# Mutations in a minibinder against a bacterial four helix bundle protein

The target is a bacterial four helix bundle protein: MSAQRNAPDHTRPYDLKARTKQFALRTIRLVEALPKTNTGGVIGRQLLRAGTSVGANCRAAHRGRSRAEFLAKMGIVEEELDECLYWMELLVETGAVAKERLHPLLKEADELTAIVVTCIKRTKANKG

The starting minibinder is: GVKFTEEQERYVRRQRAALYSAVFWAVKLGDNNAEDDLEAFMGDLKKVLNEDQLAVVRAQMQELIEQAKKDVAAQ

Folding the sequences together gives this model.
């Protein structure tokens, strides 16, 4: 089976660790398909770093051993997702990638951000 | 049966994913706060869902709490 067959099982849409890993993999594939232009290269590098950091920090958050560690890592995930959204918007607005091709990844980044924000809010509220 | 708008379905999916993460962490750290988490999420959902919709989502979230417990135990 190819790397494409290692995509997460969508029967578990609640599994943030798996979804952020898949987001990172989709980011890698997107960046490798970018035009070999100055703009594609520079923006692509930034997007690659941010998108893979989303997955890495979500994984780290789930391996944490304290509430504070979890919250710190999830805060980074939120920040990196916002950065990914910005770079992808620039890729669309510069014409480097057609909006239709990026729309699914943009939508997933928005969804992951909403989930992460809610999770942080609830984790802060649950323990005194 | 009970129907949801597309916007409500999207919101519920987001809330379920957030619930799973919060409960997973509570269970992993030895906290027994899953019922408090459920009620907090239900409080937010009451703002956008009717009583029949809330009953459906509560059942779904209770099942998800049990799934999170199983997933922690399998670690």
């Amino acid at each position: 089976m190819s790397a494409q067959r290692n995509a997460p099982d969508h029967t578990r849409p609640y599994d943030l660790k798996a979804r952020t890993k898949q987001f990172a993999l989709r980011t890698i594939r997107l960046v490798e398909a970018l035009p070999k232009t100055n703009t594609g290269g520079v923006i692509g590098r930034q997007l690659l770093r941010a998108g893979t950091s989303v997955g890495a920090n979500c994984r780290a958050a789930h391996r944490g051993r304290s509430r504070a560690e979890f919250l710190a890592k999830m805060g980074i995930v939120e920040e990196e997702l916002d950065e990914c959204l910005y770079w992808m918007e620039l890729l669309v607005e510069t014409g480097a990638v057609a909006k239709e091709r990026l729309h699914p990844l943009l939508k997933e980044a928005d969804e992951l951000t909403a989930i992460v924000v809610t999770c942080i809010k609830r984790t802060k509220a649950n323990k005194g | 049966g009970v129907k949801f708008t597309e916007e409500q379905e999207r919101y519920v999916r987001r809330q379920r994913a957030a619930l799973y993460s919060a409960v997973f962490w509570a269970v992993k750290l030895g906290d027994n706060n899953a019922e408090d988490d459920l009620e907090a999420f239900m409080g937010d959902l009451k703002k956008v869902l009717n009583e029949d919709q809330l009953a459906v989502v509560r059942a779904q979230m209770q099942e998800l709490i049990e799934q999170a417990k199983k997933d922690v135990a399998a670690q």

All structures and effects on binding here are computed predictions, presumably reasonable guesses but not measurements.

Variant 1. R14I/A18Y makes the modelled interaction much weaker than that of the starting design, our first incumbent. In the binder's first helix, R14 forms a salt bridge with target E111 and lies along A114 and I115, while binder A18 sits against target T118 and C119. The variant cannot be placed reliably on the target. Tyrosine may be too large for alanine's space, but the mutations are not separated here.

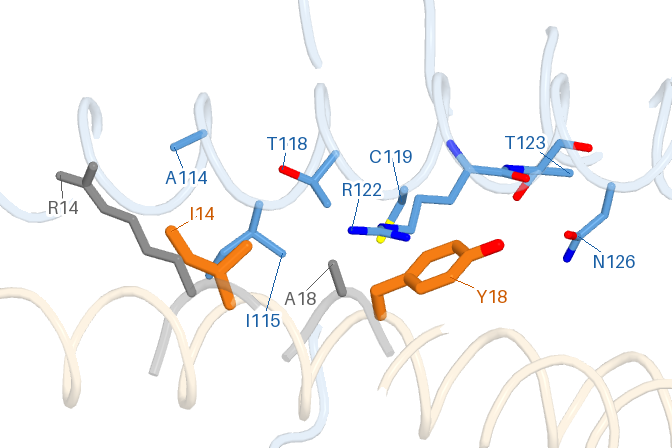
A18Y and R14I, with old side chains gray, new ones orange, and target residues including I115, T118 and C119 blue. The close-ups each come from a single predicted structure, whose polar contacts are dashed; a bond that most other predictions lack is treated as absent in the text.

Variant 2. A17K/Q67E is predicted to impair binding severely. Binder A17 rests on target Y14 and I115, whereas Q67, in the binder's third helix, only grazes target R12 and Y14. No dependable docking emerges. A plausible cause is lysine's long, charged side chain entering a snug hydrophobic contact.

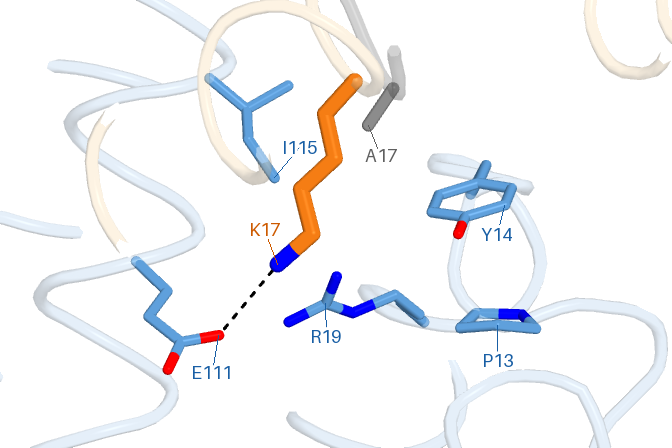
A17K beside target P13, Y14, R19, E111 and I115.

Variant 3. With Y20I/F41Q, the modelled interaction gets far weaker. Binder Y20 hydrogen bonds to target R12 and leans on Y14, and F41, in the binder's second helix, covers target T118 and R122. The variant's position is uncertain, and the loss of either aromatic surface could be responsible.

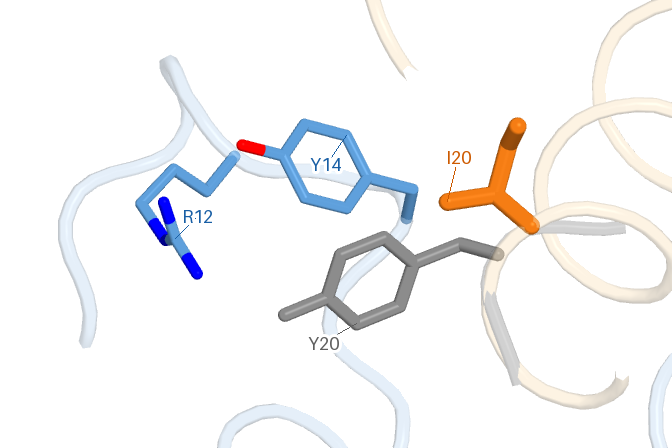
Y20I, overlaid on the earlier design's pose, with target R12 and Y14.

Variant 4. A18L/Y20F is predicted to be highly damaging. Leucine adds bulk where alanine meets target T118 and C119, and phenylalanine lacks the hydroxyl that tyrosine can offer target R12. Without a trustworthy model of the new complex, crowding and a lost hydrogen bond both remain possible explanations.

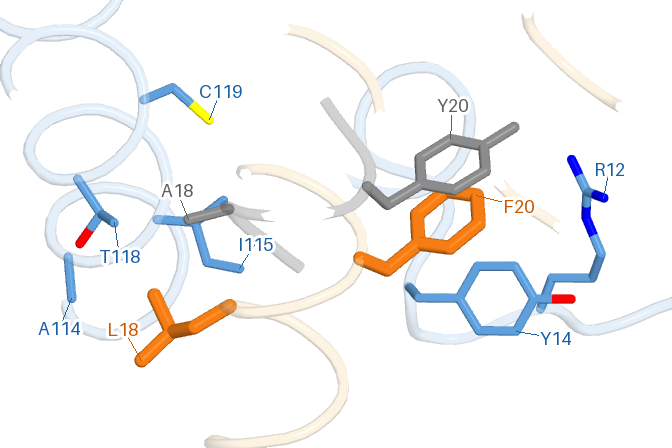
A18L and Y20F among target residues including R12, Y14, T118 and C119.

Variant 5. A17I, on its own, greatly weakens the modelled interaction. Isoleucine keeps the contacts with target Y14 and I115 and also reaches L16 and R19, but neighbouring binder A18 loses touch with target C119. The branched side chain may prop the helix away from the surface, so touching more residues need not mean fitting better.

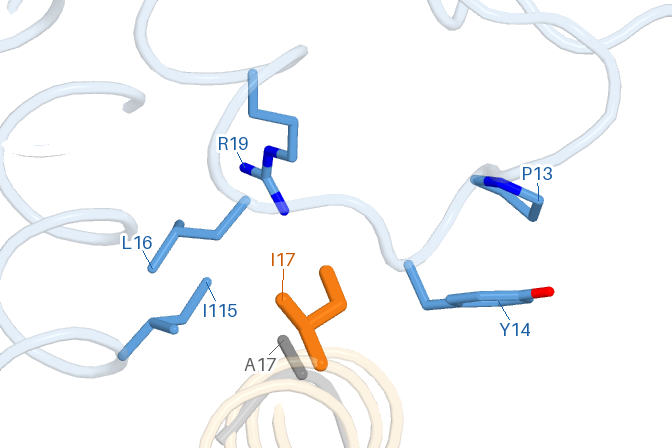
A17I with target P13, Y14, L16, R19 and I115.

Variant 6. A17I/D37E is predicted to impair binding heavily. D37, in the binder's second helix, hydrogen bonds to target N126, and glutamate keeps its charge on a longer side chain. The binding mode is unresolved. Since A17I is already damaging alone, we learn little about D37E except that it offers no rescue.

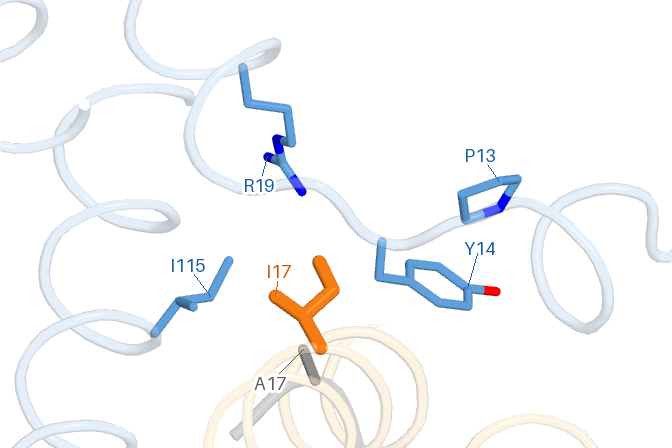
A17I near target P13, Y14, R19 and I115.

Variant 7. R10F/R14L gives a weaker modelled interaction. Both new side chains still touch target E111, and leucine also keeps A114 and I115. However, the salt bridge to E111 is gone, and binder F41 loses target T118. Leaving that glutamate among hydrophobic neighbours, with no replacement charged partner, probably contributes.

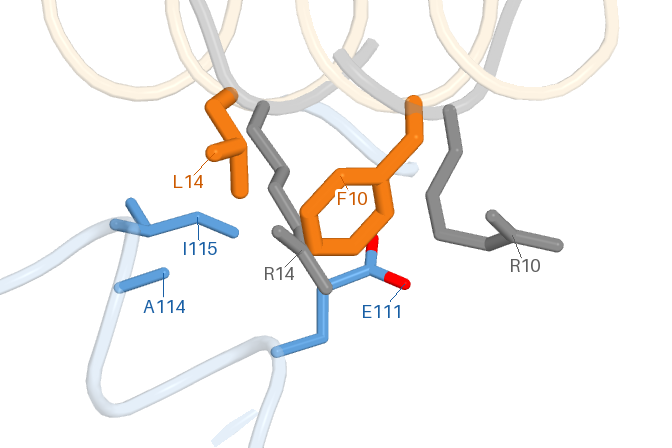
R14L and R10F opposite target E111, A114 and I115.

Variant 8. W25F is predicted to improve binding, and this variant becomes the incumbent. Tryptophan, late in the binder's first helix, contacts target G64 and F70. Phenylalanine retains them and adds S66 and R67. The smaller ring seems to settle more easily where the target's loop runs into a helix.

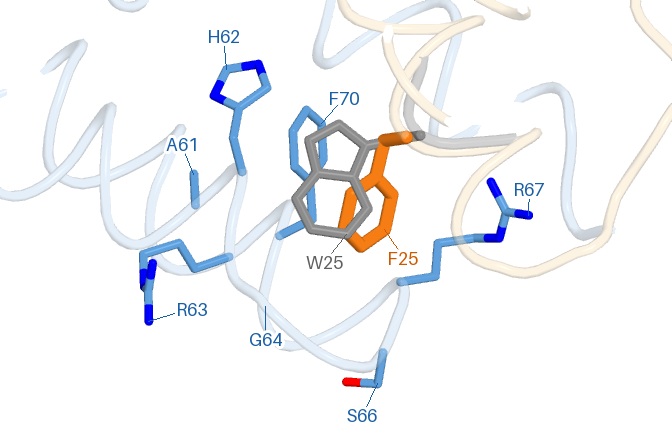
W25F among target residues including G64, S66, R67 and F70.

Variant 9. With A22V/F25N, the modelled interaction gets stronger, and both mutations are carried forward. Binder A22 only brushes target C119 and T123, whereas valine sits firmly against C119 and R122. Asparagine keeps just target F70 from the ring's contacts, and binder A18 gives up target C119. Valine may fill spare room, although neither mutation is tested alone.

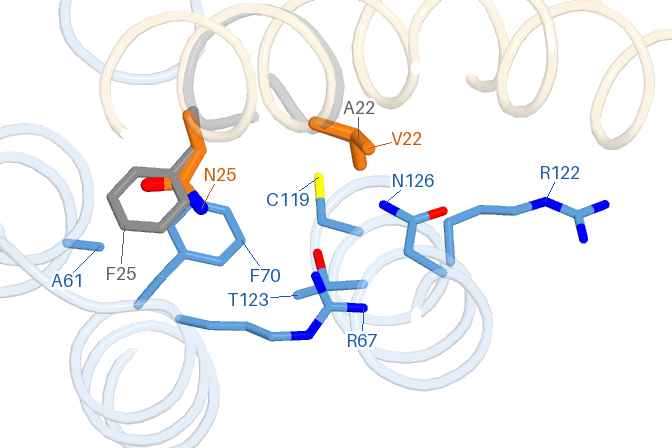
F25N and A22V with target residues including R67, F70, C119 and R122.

Variant 10. R16E/L64P is predicted to be tolerated, without displacing the incumbent. Binder position 16 skims target Y14 with either charge, and proline in the third helix touches Y14 as leucine does. Elsewhere, binder Y20 gains contact with target D15 and a hydrogen bond to K17, while binder K28 hydrogen bonds to the backbone of target A61. These gains may offset proline's usual cost in a helix.

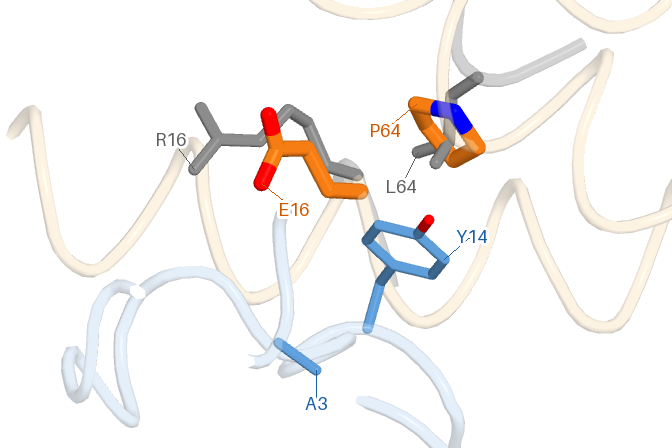
L64P and R16E with target A3 and Y14.

Variant 11. K28H/D37I is predicted to be advantageous, giving a new incumbent. Near the end of the binder's first helix, lysine hydrogen bonds to the backbone of target H62 and G64, and histidine keeps only the bond to G64. Isoleucine trades aspartate's hydrogen bond to target N126 for close packing. Binder Y20 also gains target D15, and binder Q67 gains target Y14. The binder may be seated better overall, but we cannot assign that to either mutation.

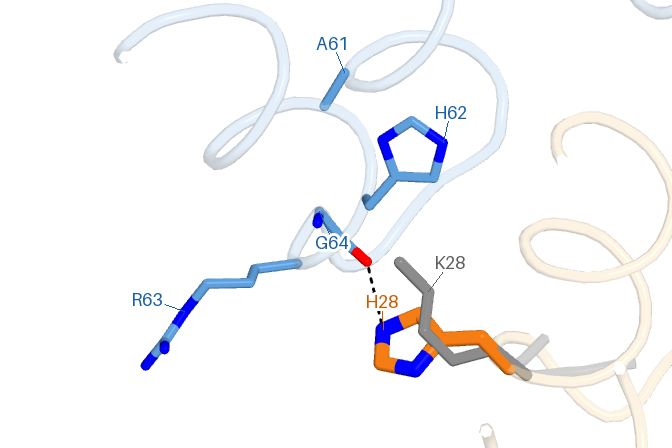
K28H beside target A61, H62, R63 and G64.

Variant 12. D31Y leaves predicted binding essentially unchanged and is not kept. In the incumbent, this binder loop residue lies against the target's terminal G128. Tyrosine preserves that contact and extends to target R67, but extra surface at this edge apparently adds little, even with a new hydrogen bond from binder N33 to target N126.

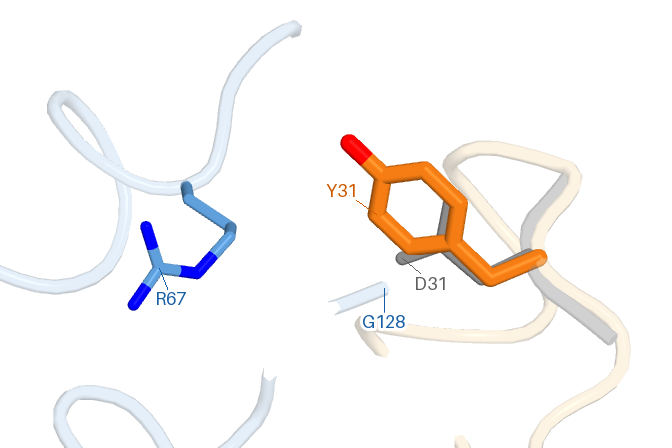
D31Y with target R67 and G128.

Variant 13. L29E/A40E makes the modelled interaction far weaker. Binder L29 lies across target R65, S66 and R67, but glutamate there finds no lasting partner despite the nearby arginines. Binder E40 forms a salt bridge with target R122, replacing alanine's packing and backbone hydrogen bond. Binder Y20 and Q67 also lose target D15 and Y14, respectively. Complementary charge seems a poor substitute for close fit here.

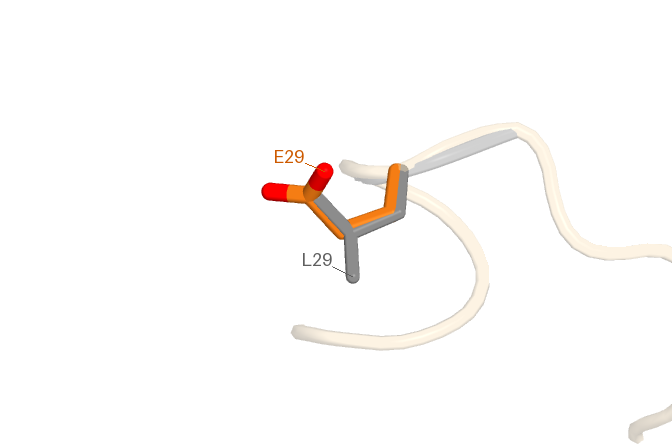
L29E, with the old binder superimposed on the new pose.

Variant 14. For D31Y/I37L, the modelled interaction holds about level, so the incumbent stays. Tyrosine again adds target R67 to the contact with G128, and leucine meets target N126 as isoleucine does. This suggests that the exact branching at binder position 37 matters little.

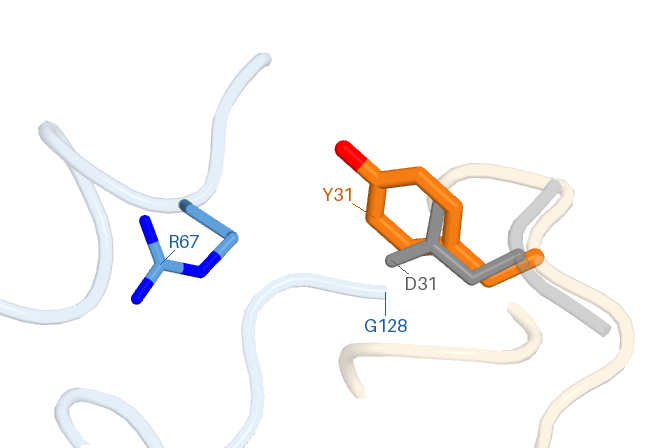
D31Y next to target R67 and G128.

Variant 15. G1Q/R14H is predicted to be tolerated, though it is not adopted. The binder's first residue has no persistent target contact in either form. Histidine lies against target E111, A114 and I115 without arginine's salt bridge, but binder R13 now pairs with E111. That handover may explain why losing R14 costs so little here.

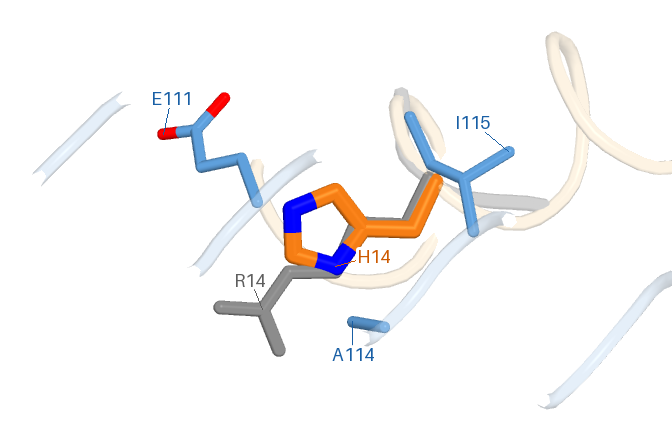
R14H facing target E111, A114 and I115.

Variant 16. L19F/N25F has little effect on predicted binding, and the incumbent stands. Binder position 19 stays out of the interface. The restored ring at 25 reaches beyond target F70 to H62, G64, S66 and R67, while binder V22 loses target R122 and binder L29 loses target R67. The ring's gains may come at its neighbours' expense.

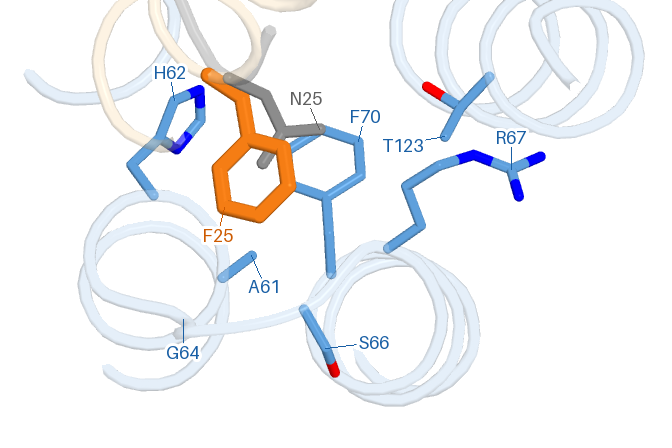
N25F among target residues including H62, G64, S66, R67 and F70.

Variant 17. R14I/A40Q is predicted to be roughly neutral and is not carried forward. Isoleucine covers target E111, A114 and I115, while binder R13 and R10 form salt bridges with target E111 and D110, respectively. Glutamine keeps alanine's packing and backbone hydrogen bond with target R122. Tolerance of R14I here points toward A18Y as the problem in variant 1, although the surrounding design has changed.

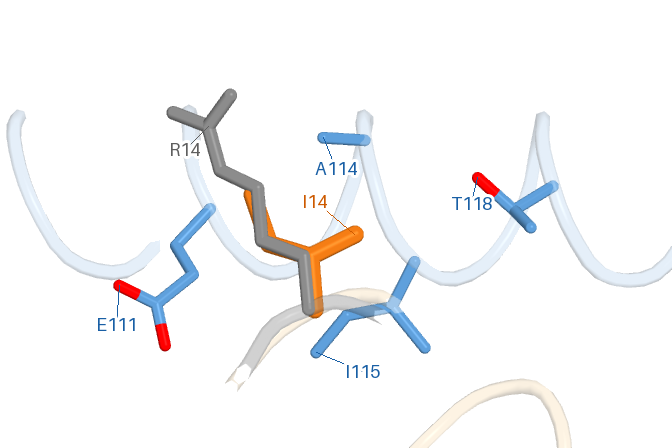
R14I with target E111, A114, I115 and T118.

Variant 18. L29R/D31L is predicted to be severely damaging. It puts a positive charge where binder L29 meets target R65, S66 and R67, and removes a negative charge from the binder loop beside target G128. Repulsion from this arginine-rich stretch is a reasonable inference, but the new complex is too uncertain to show it.

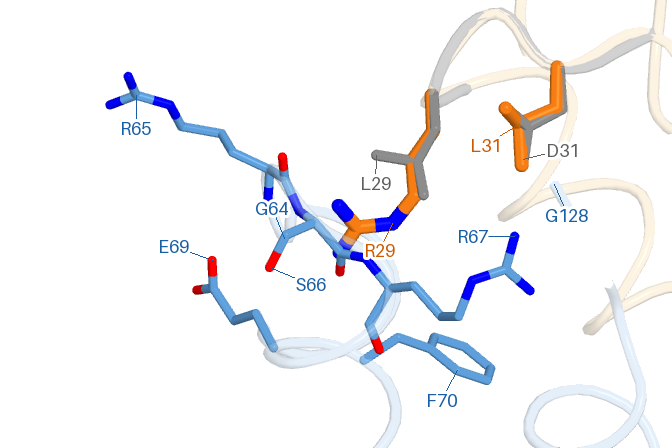
L29R and D31L, overlaid on the earlier design's pose, with target residues including R65, S66, R67 and G128.

Variant 19. With N25R/D71K, the modelled interaction gets much weaker. Binder N25 touches target F70, and D71, in the binder's third helix, forms a salt bridge with target R12. No reliable arrangement is found for the variant. Lysine would face a like charge and arginine would sit near the target's basic loop, so either could be at fault.

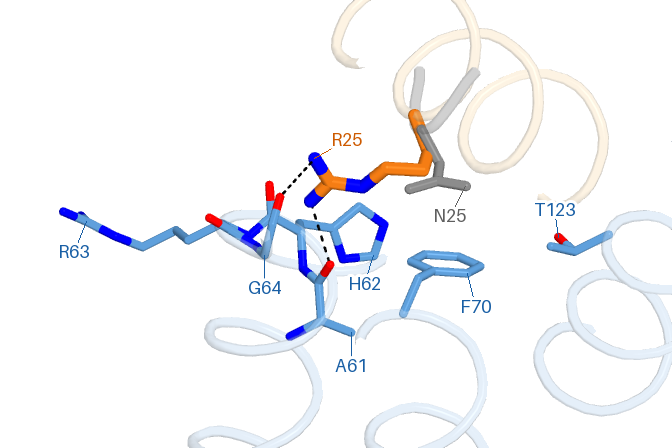
N25R near target residues including H62, R63, G64 and F70.

The best design overall is variant 11, which carries A22V/W25N/K28H/D37I relative to the start. Its modelled interaction is far stronger than the starting design's, and its interface is predicted with confidence.

Its sequence is: GVKFTEEQERYVRRQRAALYSVVFNAVHLGDNNAEDILEAFMGDLKKVLNEDQLAVVRAQMQELIEQAKKDVAAQ

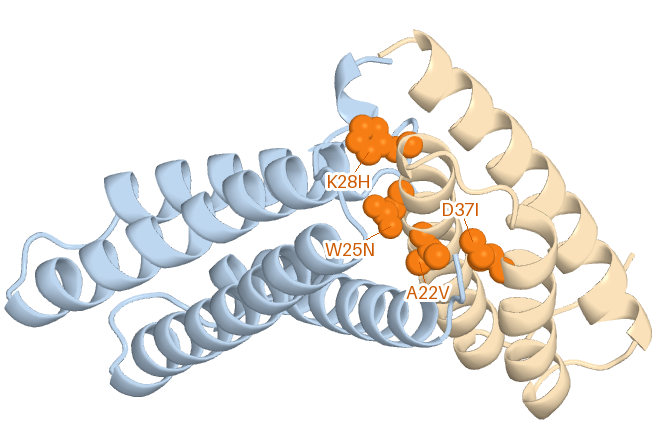
The whole final complex, with the target pale blue, the binder pale orange and side chains that differ from the start as orange spheres.

What does this target want from a binder? The predictions favor a first helix that lies close to the surface. That means alanine at binder 17, against target Y14 and I115, and probably at binder 18, against target T118. Binder 22 has room for valine against target C119 and R122. Binder Y20 supplies a ring for target Y14 and a hydrogen bond to R12, while binder S21 and F24, never varied here, meet target H62. Binder 14 accepts arginine, histidine or isoleucine, apparently as long as some nearby arginine pairs with target E111.

Toward the end of that helix, the predictions favor asparagine or phenylalanine over tryptophan at binder 25, a hydrogen bond from binder 28 to the backbone of target G64, and leucine at binder 29. In the second helix, isoleucine or leucine at 37 suits target N126, and binder A40, F41 and D44 surround target R122, with glutamine also tolerated at 40. In the third helix, binder L64 and Q67 touch target Y14, and acidic binder D71 pairs with target R12.

The clearest thing to avoid is bulk at binder 17. With less certainty, because the mutations come in pairs, the predictions also disfavor bulk at 18, loss of the aromatic residues at 20 and 41, either charge at 29, and positive charge at 25 or 71.